The target was a protein from Limimaricola containing an antitoxin Xre/MbcA/ParS-like toxin-binding domain. Its binding site spanned helices and their adjoining loops, mixing tryptophans and leucines with polar and charged side chains.

Target sequence: MTATGPRDLEMTDAAGVTARLRRWVPLGAWLAASWRETGRIVGYRDEEDVLYPVCQFDAAGLPLLEMRKVIVALRPVMGEAAIVGWLGTGCTLLGGARPADLLGAPSSAAVGEAARATAREMAQAA

The starting design, a 65-residue minibinder: SERRRDLREVLRRARRKATGELRREIEFVLTEEGFEEFARAVEEFDEATFDLLERILRAALAEDV

The predicted pose of the binder on its target:
């Protein structure tokens, strides 16, 4: 299932995370929850479901390595829902681009750098 | 269980494509003792185990080598 989330992010449910794997592998919907629990992706609770921004996954359907760096950087200063919002918000450190649009790009390391800079700014303003 | 059956199938697919150290790790995990520990660690959200699982999944999903 796909849906539109905060900031018009494209979202999928747990079954959709597994279904997006490039080749068929016999994994159940448990994979998304496990990736979330181990800090590899973030989700957004929508009523009874958790929805996952699809921008976090590479062409094979696996979590982008840069996404783990984003989560590590932002978790001390933001809740999970705020990180989802951050992914869809134009970021001055990225020239106005949304982190979601650059995560899968060749220069995705800039997204992790932006997350670290964002965390430093938020920590200083606190 | 379905999760354990799924994990074995993914490991077998990855073994066919993996080489070197990763292949040796997969072969160990496919032993009776290795698989029991691996599957338990997955159920317990062990970080190192999920790092290995990601490498295994990348091998299983890779285009033909």
């Amino acid at each position: 299932m796909t849906a539109t989330g905060p900031r018009d992010l494209e979202m999928t449910d747990a079954a959709g995370v597994t279904a997006r794997l490039r080749r068929w592998v016999p994994l159940g919907a448990w994979l998304a929850a496990s990736w979330r629990e181990t800090g590899r992706i973030v989700g957004y609770r929508d009523e009874e479901d958790v929805l996952y921004p699809v921008c976090q996954f590479d062409a094979a359907g696996l979590p982008l390595l840069e996404m783990r760096k984003v989560i590590v950087a932002l978790r001390p200063v933001m809740g999970e829902a705020a990180i989802v919002g951050w992914l869809g918000t134009g970021c001055t450190l990225l020239g106005g681009a949304r982190p979601a649009d650059l995560l899968g790009a060749p220069s995705s390391a800039a997204v992790g750098e932006a997350a670290r800079a964002t965390a430093r700014e938020m920590a200083q303003a606190a | 269980s379905e999760r354990r059956r799924d994990l074995r199938e993914v490991l077998r697919r990855a073994r066919r494509k993996a080489t070197g150290e990763l292949r040796r790790e997969i072969e160990f995990v496919l032993t009776e003792e290795g698989f029991e520990e691996f599957a338990r660690a997955v159920e317990e959200f062990d970080e190192a185990t999920f790092d290995l699982l990601e490498r295994i999944l990348r091998a299983a999903l890779a285009e033909d080598v």

Every structure and binding outcome here came from computation, and none was measured. A script made each candidate by editing the best binder so far, called the parent.

## Candidate 1: Three nonpolar replacements

The first candidate combined Glu9→Leu, Arg58→Met and Ala60→Val. Binder Arg58 had formed a salt bridge with target Asp58 and leaned on target Leu62, while Glu9 grazed target Pro26 and Ala60 had no steady partner.

The trio was predicted to bind far more weakly, with no reliable bound arrangement. Losing the salt bridge was a plausible cause, though it was not tested alone.

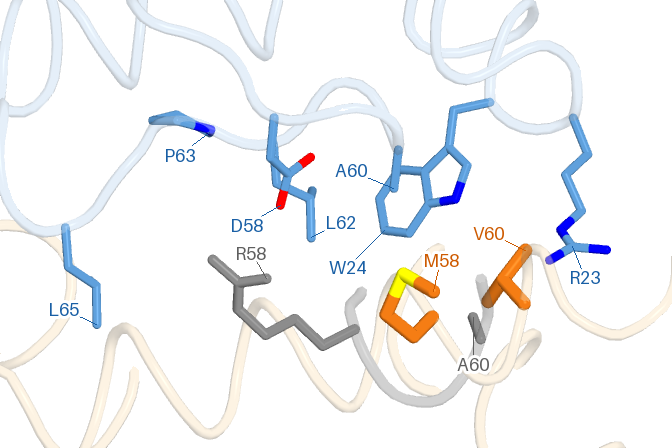
Arg58→Met and Ala60→Val near target Trp24, Asp58 and Leu62, with old side chains gray, new ones orange and target residues blue. Only one of the repeated predictions is pictured each time, with dashes for its possible hydrogen bonds; the text follows the consensus of the predictions, so the two can differ.

## Candidate 2: Two loops and a helix

Phe45→Pro came with Ala60→Gly and Glu63→Arg. Phe45 had rested against target Ser34, Glu37 and Thr38, Glu63 had paired with target Arg22, and Ala60 had made no lasting contact.

The predicted effect was negative, and the binder's placement became uncertain. Repulsion between arginines or altered backbone flexibility could have contributed.

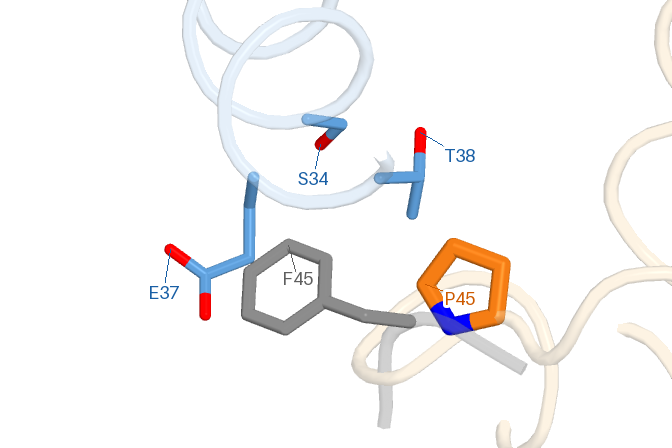
Phe45→Pro, laid onto the parent's pose, beside target Ser34, Glu37 and Thr38.

## Candidate 3: Isoleucine at 50

Phe50→Ile removed a ring in the binder's fourth helix that had lain against target Ser34, Trp35 and Thr38.

This was computed to be unfavorable. Isoleucine traded target Trp35 for Arg40, and binder Glu47 lost its backbone hydrogen bond to that arginine. Despite new contacts elsewhere, the branched side chain apparently fitted less well than a flat ring.

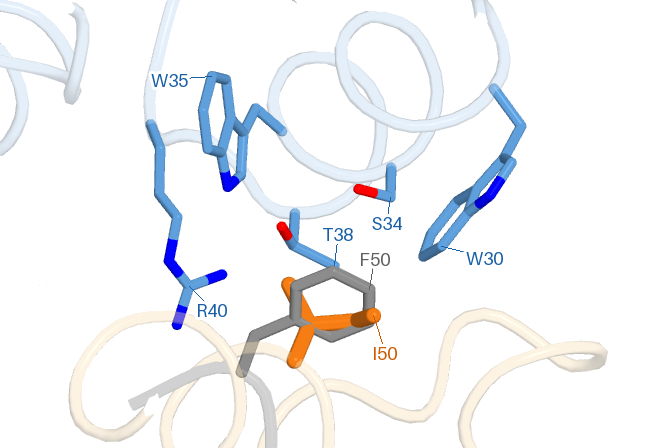
Phe50→Ile among target Ser34, Trp35, Thr38 and Arg40.

## Candidate 4: Three shorter side chains

Glu9→Asp, Leu57→Gly and Glu63→Ser arrived together. Leu57 had nestled against target Leu27 and Leu62, Glu63 had bridged to target Arg22, and Glu9 had brushed target Pro26.

The set was predicted to destabilize the complex greatly, leaving no dependable pose. Glycine removes hydrophobic packing and tends to weaken helices, but giving up the salt bridge may also have mattered.

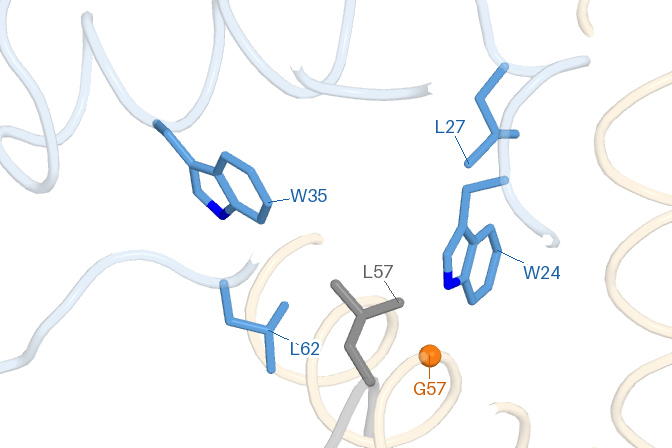
Leu57→Gly near target Trp24, Leu27, Trp35 and Leu62.

## Candidate 5: A charge reversal at 17

Lys17→Glu flipped a charge in the binder's first helix, where lysine had sat near the similarly positive target Arg23.

The candidate was predicted to bind much worse and could not be placed with confidence. The contacts did not explain this, since an acid should have suited a neighboring arginine.

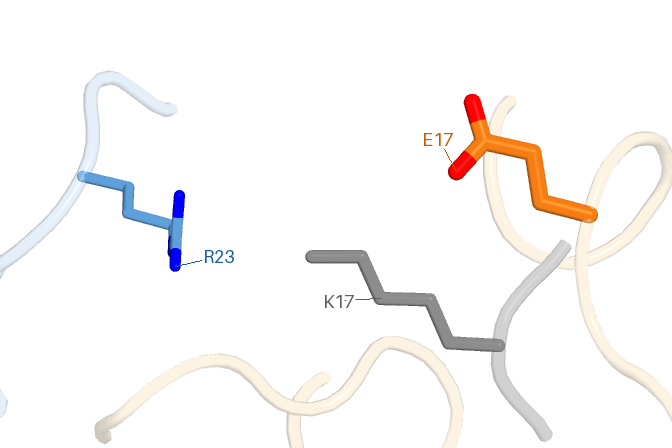
Lys17→Glu, overlaid on the parent's pose, beside target Arg23.

## Candidate 6: The start of the first helix

Arg3→Trp, Asp6→Val and Leu7→Val changed a cluster of binder residues. Arg3 and Leu7 had touched target Trp30, and Asp6 had met target Pro26 and Leu27.

Together they were computed to be unfavorable, and no clear binding geometry emerged. Valine is a poor helix former, so adding two may have unsettled this segment.

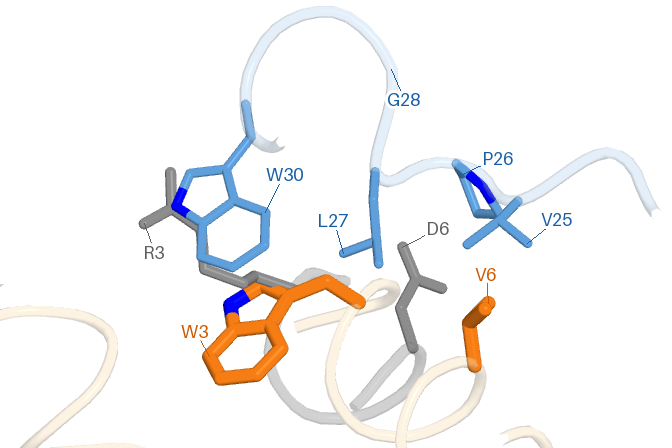
Asp6→Val and Arg3→Trp near target Pro26, Leu27 and Trp30.

## Candidate 7: Aspartate at 47

Glu47→Asp shortened an acid in the fourth helix. The glutamate had formed salt bridges with target Arg40 and Arg68, plus a backbone hydrogen bond to Arg40.

This candidate was predicted to bind more tightly and became the parent. Aspartate kept the same interactions, so the contacts offered no explanation. Perhaps the shorter chain gave up less freedom when pairing with the arginines.

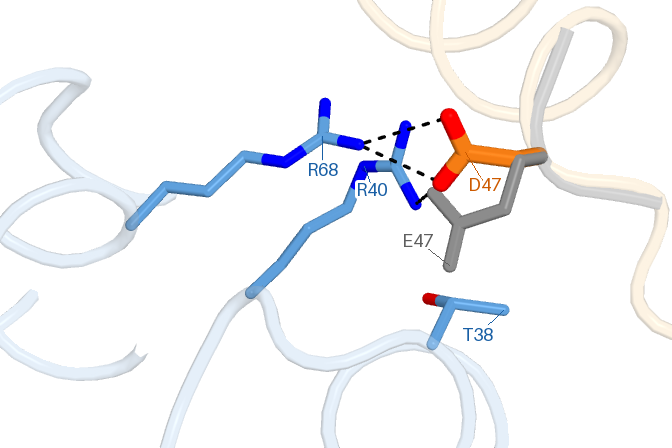
Glu47→Asp beside target Thr38, Arg40 and Arg68.

## Candidate 8: Along the fourth helix

Phe50→Asp, Asp51→Tyr and Leu57→Ile came next. Phe50 had covered target Ser34, Trp35, Thr38 and Arg40. Asp51 had paired with target Arg40 and Arg68, and Leu57 had touched target Leu27 and Leu62.

The predicted effect was strongly negative, with no trustworthy pose. Removing either the packing ring or the bridging acid could have been costly.

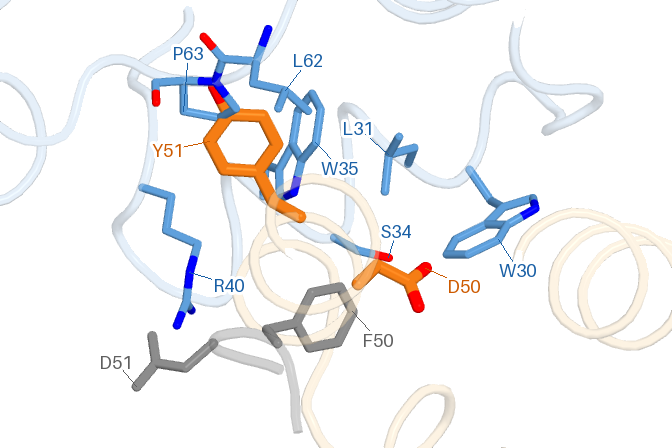
Phe50→Asp and Asp51→Tyr, laid onto the parent's pose, near target Ser34, Trp35 and Arg40.

## Candidate 9: Tryptophan at 50

Phe50→Trp enlarged the ring that lay against target Ser34, Trp35, Thr38 and Arg40.

Binding was predicted to be weaker. Tryptophan reached target Trp30 and Leu31 but left Arg40. Taken with the isoleucine result, this suggested that shape mattered more here than touching extra residues.

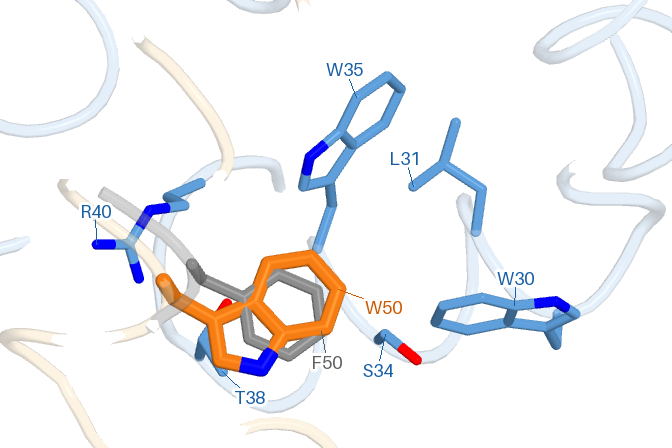
Phe50→Trp among target Trp30, Leu31, Trp35 and Arg40.

## Candidate 10: Leucine at 6

Asp6→Leu put a hydrophobic side chain where the binder's aspartate had met target Pro26 and Leu27.

The edit was predicted to destabilize the complex. Leucine kept both contacts, but binder Leu7, Glu9 and Val10 lost theirs with target Trp30, Pro26 and Leu27, respectively. Its bulk may have nudged the first helix out of position.

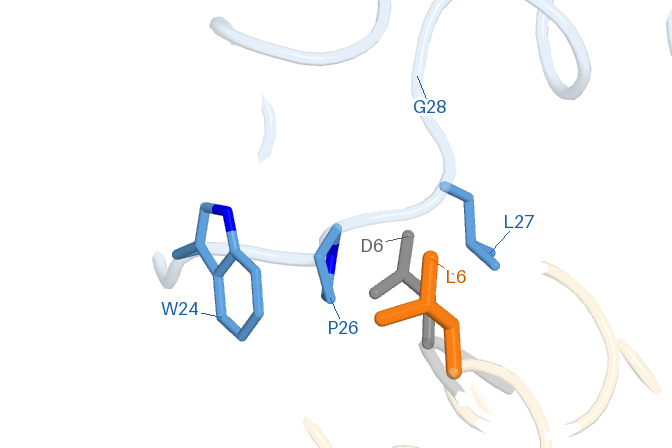
Asp6→Leu beside target Pro26, Leu27 and Gly28.

## Candidate 11: Asparagine at 45

Phe45→Asn placed a small amide in a binder loop, replacing the ring that had rested on target Ser34, Glu37 and Thr38.

The predicted effect was positive, and the edit was carried forward. Asparagine retained all three contacts and added a hydrogen bond to target Ser34. This polar patch probably suited a partner that could both pack and hydrogen-bond.

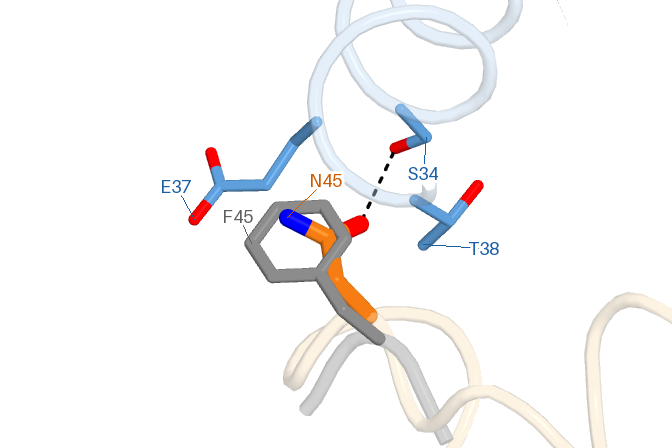
Phe45→Asn against target Ser34, Glu37 and Thr38.

## Candidate 12: A methionine and two rings

This candidate carried Arg3→Met, Leu53→Phe and Leu61→Tyr. Arg3 had contacted target Trp30, Leu53 had skimmed target Leu31, and Leu61 had sat among target Trp24, Val25 and Leu62.

It was predicted to bind far worse. Met3 and Phe53 both met target Trp30, but Tyr61 kept only target Trp24, and binder Leu57 lost target Leu27. The larger rings may have kept the fourth helix from seating closely.

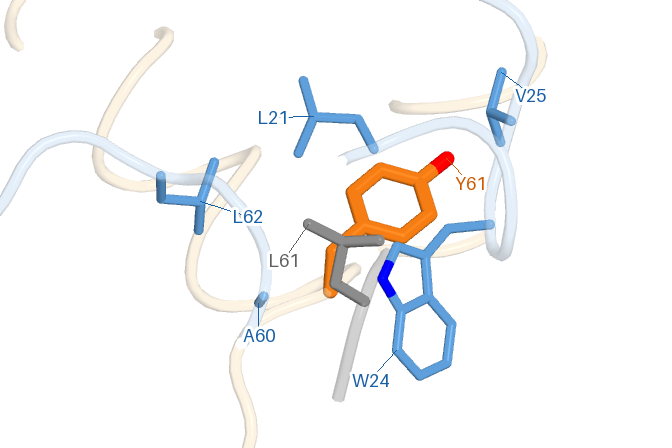
Leu61→Tyr near target Trp24, Val25 and Leu62.

## Candidate 13: Tryptophan at 50 alongside Asn45

Phe50→Trp was repeated in the parent carrying Asn45, where the phenylalanine touched target Trp30, Ser34, Trp35, Thr38 and Arg40.

Again it was computed to be unfavorable. Tryptophan exchanged target Arg40 for Leu31, and binder Asn45 lost its hydrogen bond. Binder Leu7 and Val42 also parted from target Trp30, hinting that the big ring displaced its neighbors.

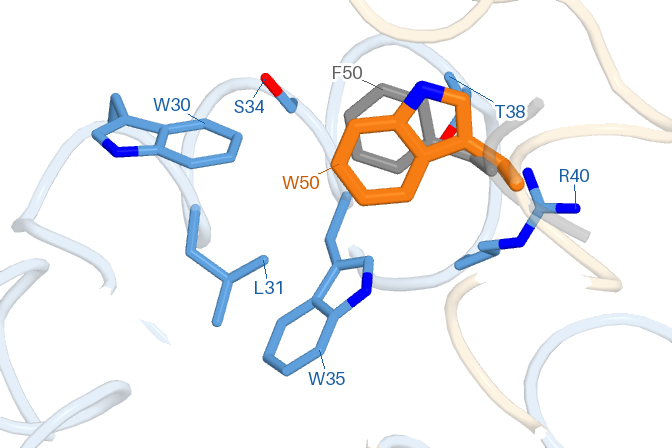
Phe50→Trp beside target Trp30, Leu31, Ser34 and Arg40.

## Candidate 14: Valine at 61

Leu61→Val trimmed a side chain at the end of the fourth helix that had contacted target Trp24, Val25 and Leu62.

The change was predicted to stabilize the complex and was kept. Valine sat against target Trp24 and Ala60, while binder Arg58 gained a hydrogen bond to the backbone of target Pro63. A smaller residue may have let the helix settle closer.

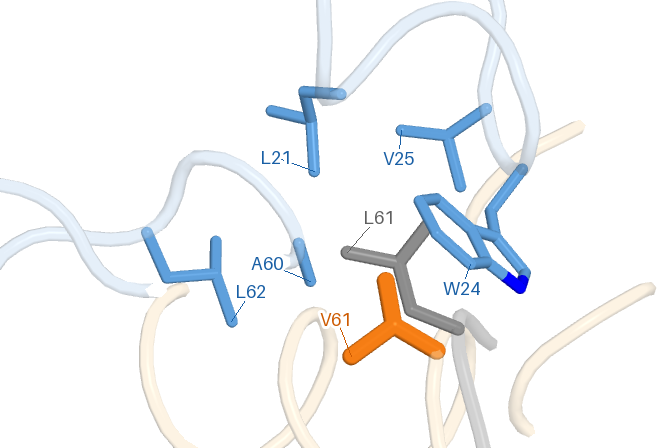
Leu61→Val among target Trp24, Val25, Ala60 and Leu62.

## Candidate 15: Leucine at 54

Glu54→Leu removed a fourth-helix acid that, in this parent, formed a salt bridge with target Arg40.

Predicted binding was much weaker, and the binder had no well-defined position. Leucine cannot pair with arginine, so the lost charge was the likely cause.

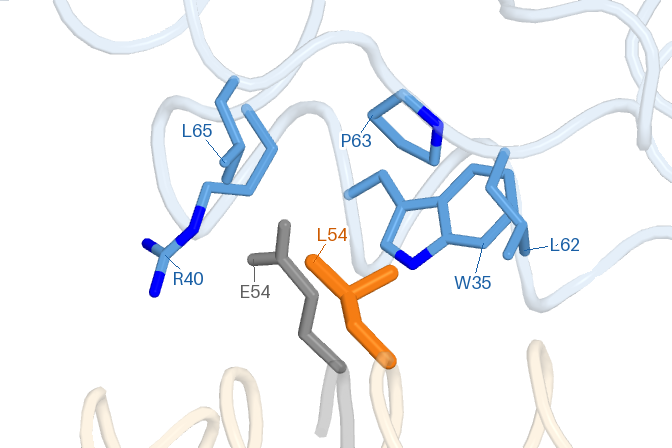
Glu54→Leu near target Trp35, Arg40 and Leu62.

## Candidate 16: The third and fourth helices

The binder received Glu37→Arg, Val42→Ala and Ala60→Val. Its Glu37 had lacked a steady partner, Val42 had touched target Trp30, and its Ala60 had only just reached target Trp24 and Val25.

The combination was computed to be favorable, and all three edits entered the parent. Val60 packed against target Trp24, Ala42 grazed target Ser34, and Arg37 made no lasting contact. Binder Asp6 and Phe50 also picked up target Trp30. Better packing around these tryptophans may have helped, but no single edit could be credited.

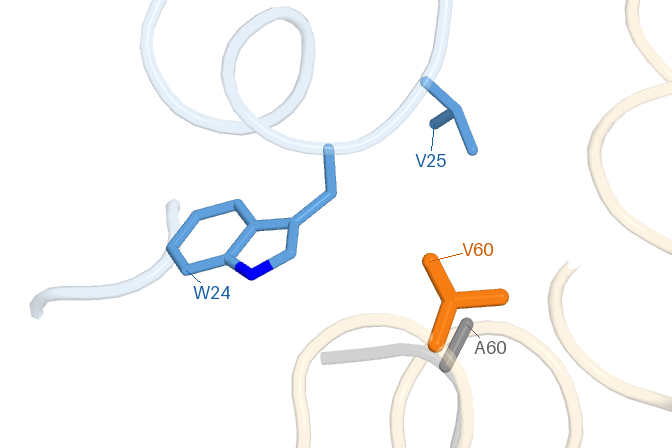
Ala60→Val beside target Trp24 and Val25.

## Candidate 17: Glutamate at 6

Asp6→Glu lengthened an acid that had touched target Leu27 and Trp30, with hydrogen bonds to Trp30 and the backbone of target Gly28.

The predicted effect was about neutral, so the parent stayed. Glutamate packed against target Pro26 and Leu27 and preserved both hydrogen bonds, which probably explained why it was tolerated.

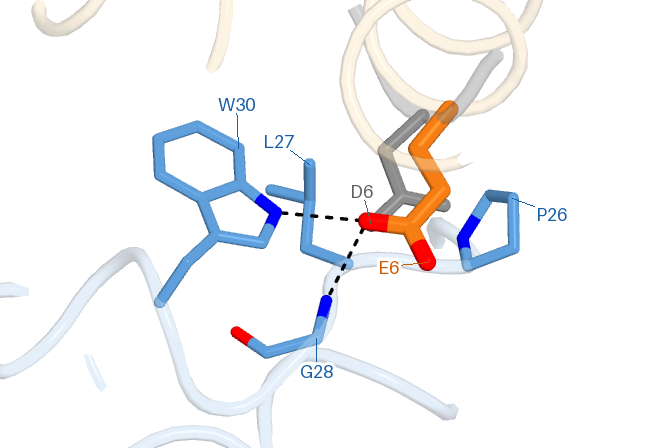
Asp6→Glu near target Pro26, Leu27, Gly28 and Trp30.

## Candidate 18: The first and fourth helices

Glu2→Tyr and Leu7→His accompanied Asp47→Ile. Glu2 had brushed target Gly28, Ala29 and Trp30, Leu7 had leaned on that tryptophan, and Asp47 had bridged target Arg40 and Arg68.

These edits were computed to be highly unfavorable, with no convincing bound structure. Losing the salt bridges seemed a likely contributor, although the first-helix edits could have shared the blame.

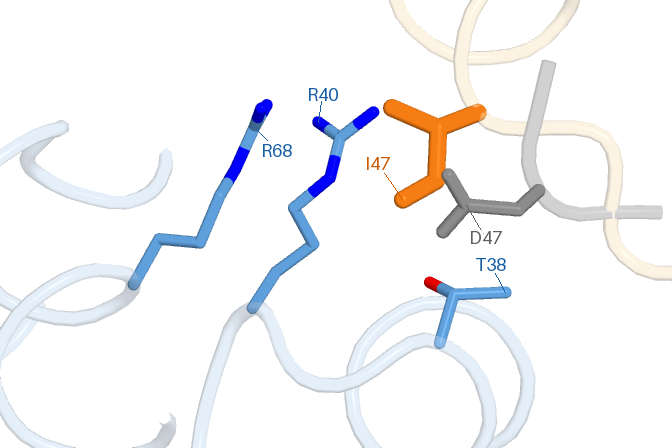
Asp47→Ile beside target Thr38, Arg40 and Arg68.

## What the predictions favored

Candidate 16 was the best overall, carrying Glu37→Arg, Val42→Ala, Phe45→Asn, Glu47→Asp, Ala60→Val and Leu61→Val. It was predicted to bind far better than the starting design, with a confidently modelled interface.

Final sequence: SERRRDLREVLRRARRKATGELRREIEFVLTEEGFERFARAAEENDDATFDLLERILRAVVAEDV

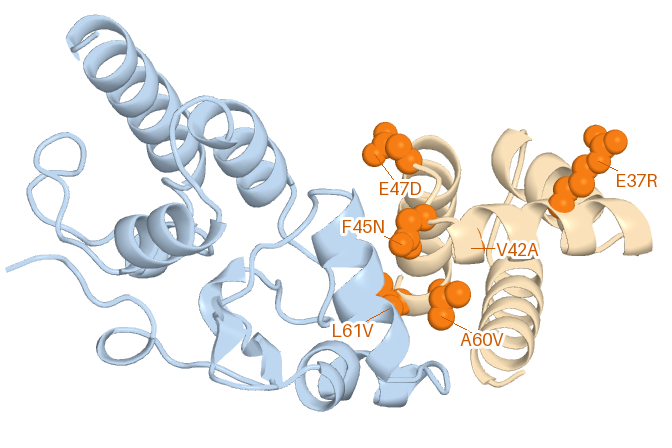
The final complex, with the target pale blue, the binder pale orange and side chains that differ from the start as orange spheres.

The predictions favored acids facing the target's Arg40 and Arg68. Binder Asp47 and Asp51 paired with both, and replacing Glu54 with leucine was very costly. Nearby, phenylalanine was preferred at binder position 50, and asparagine at 45 offered a hydrogen bond to target Ser34.

On the binder's first helix, Arg3 and Leu7 covered target Trp30, Val10 met target Val25 and Leu27, and Arg13 held target Trp24. Position 6 suited either acid, each able to hydrogen-bond to target Gly28 and Trp30. On the fourth helix, Leu57 met target Leu62 and Arg58 paired with target Asp58, while compact valines at 60 and 61 lay against target Trp24.

The predictions argued against isoleucine or tryptophan at binder position 50, leucine at 6 or 54, and glutamate at 17. Less directly, the combined edits warned against removing the charges at 47, 51 or 58, placing glycine at 57, or adding large rings at 53 and 61.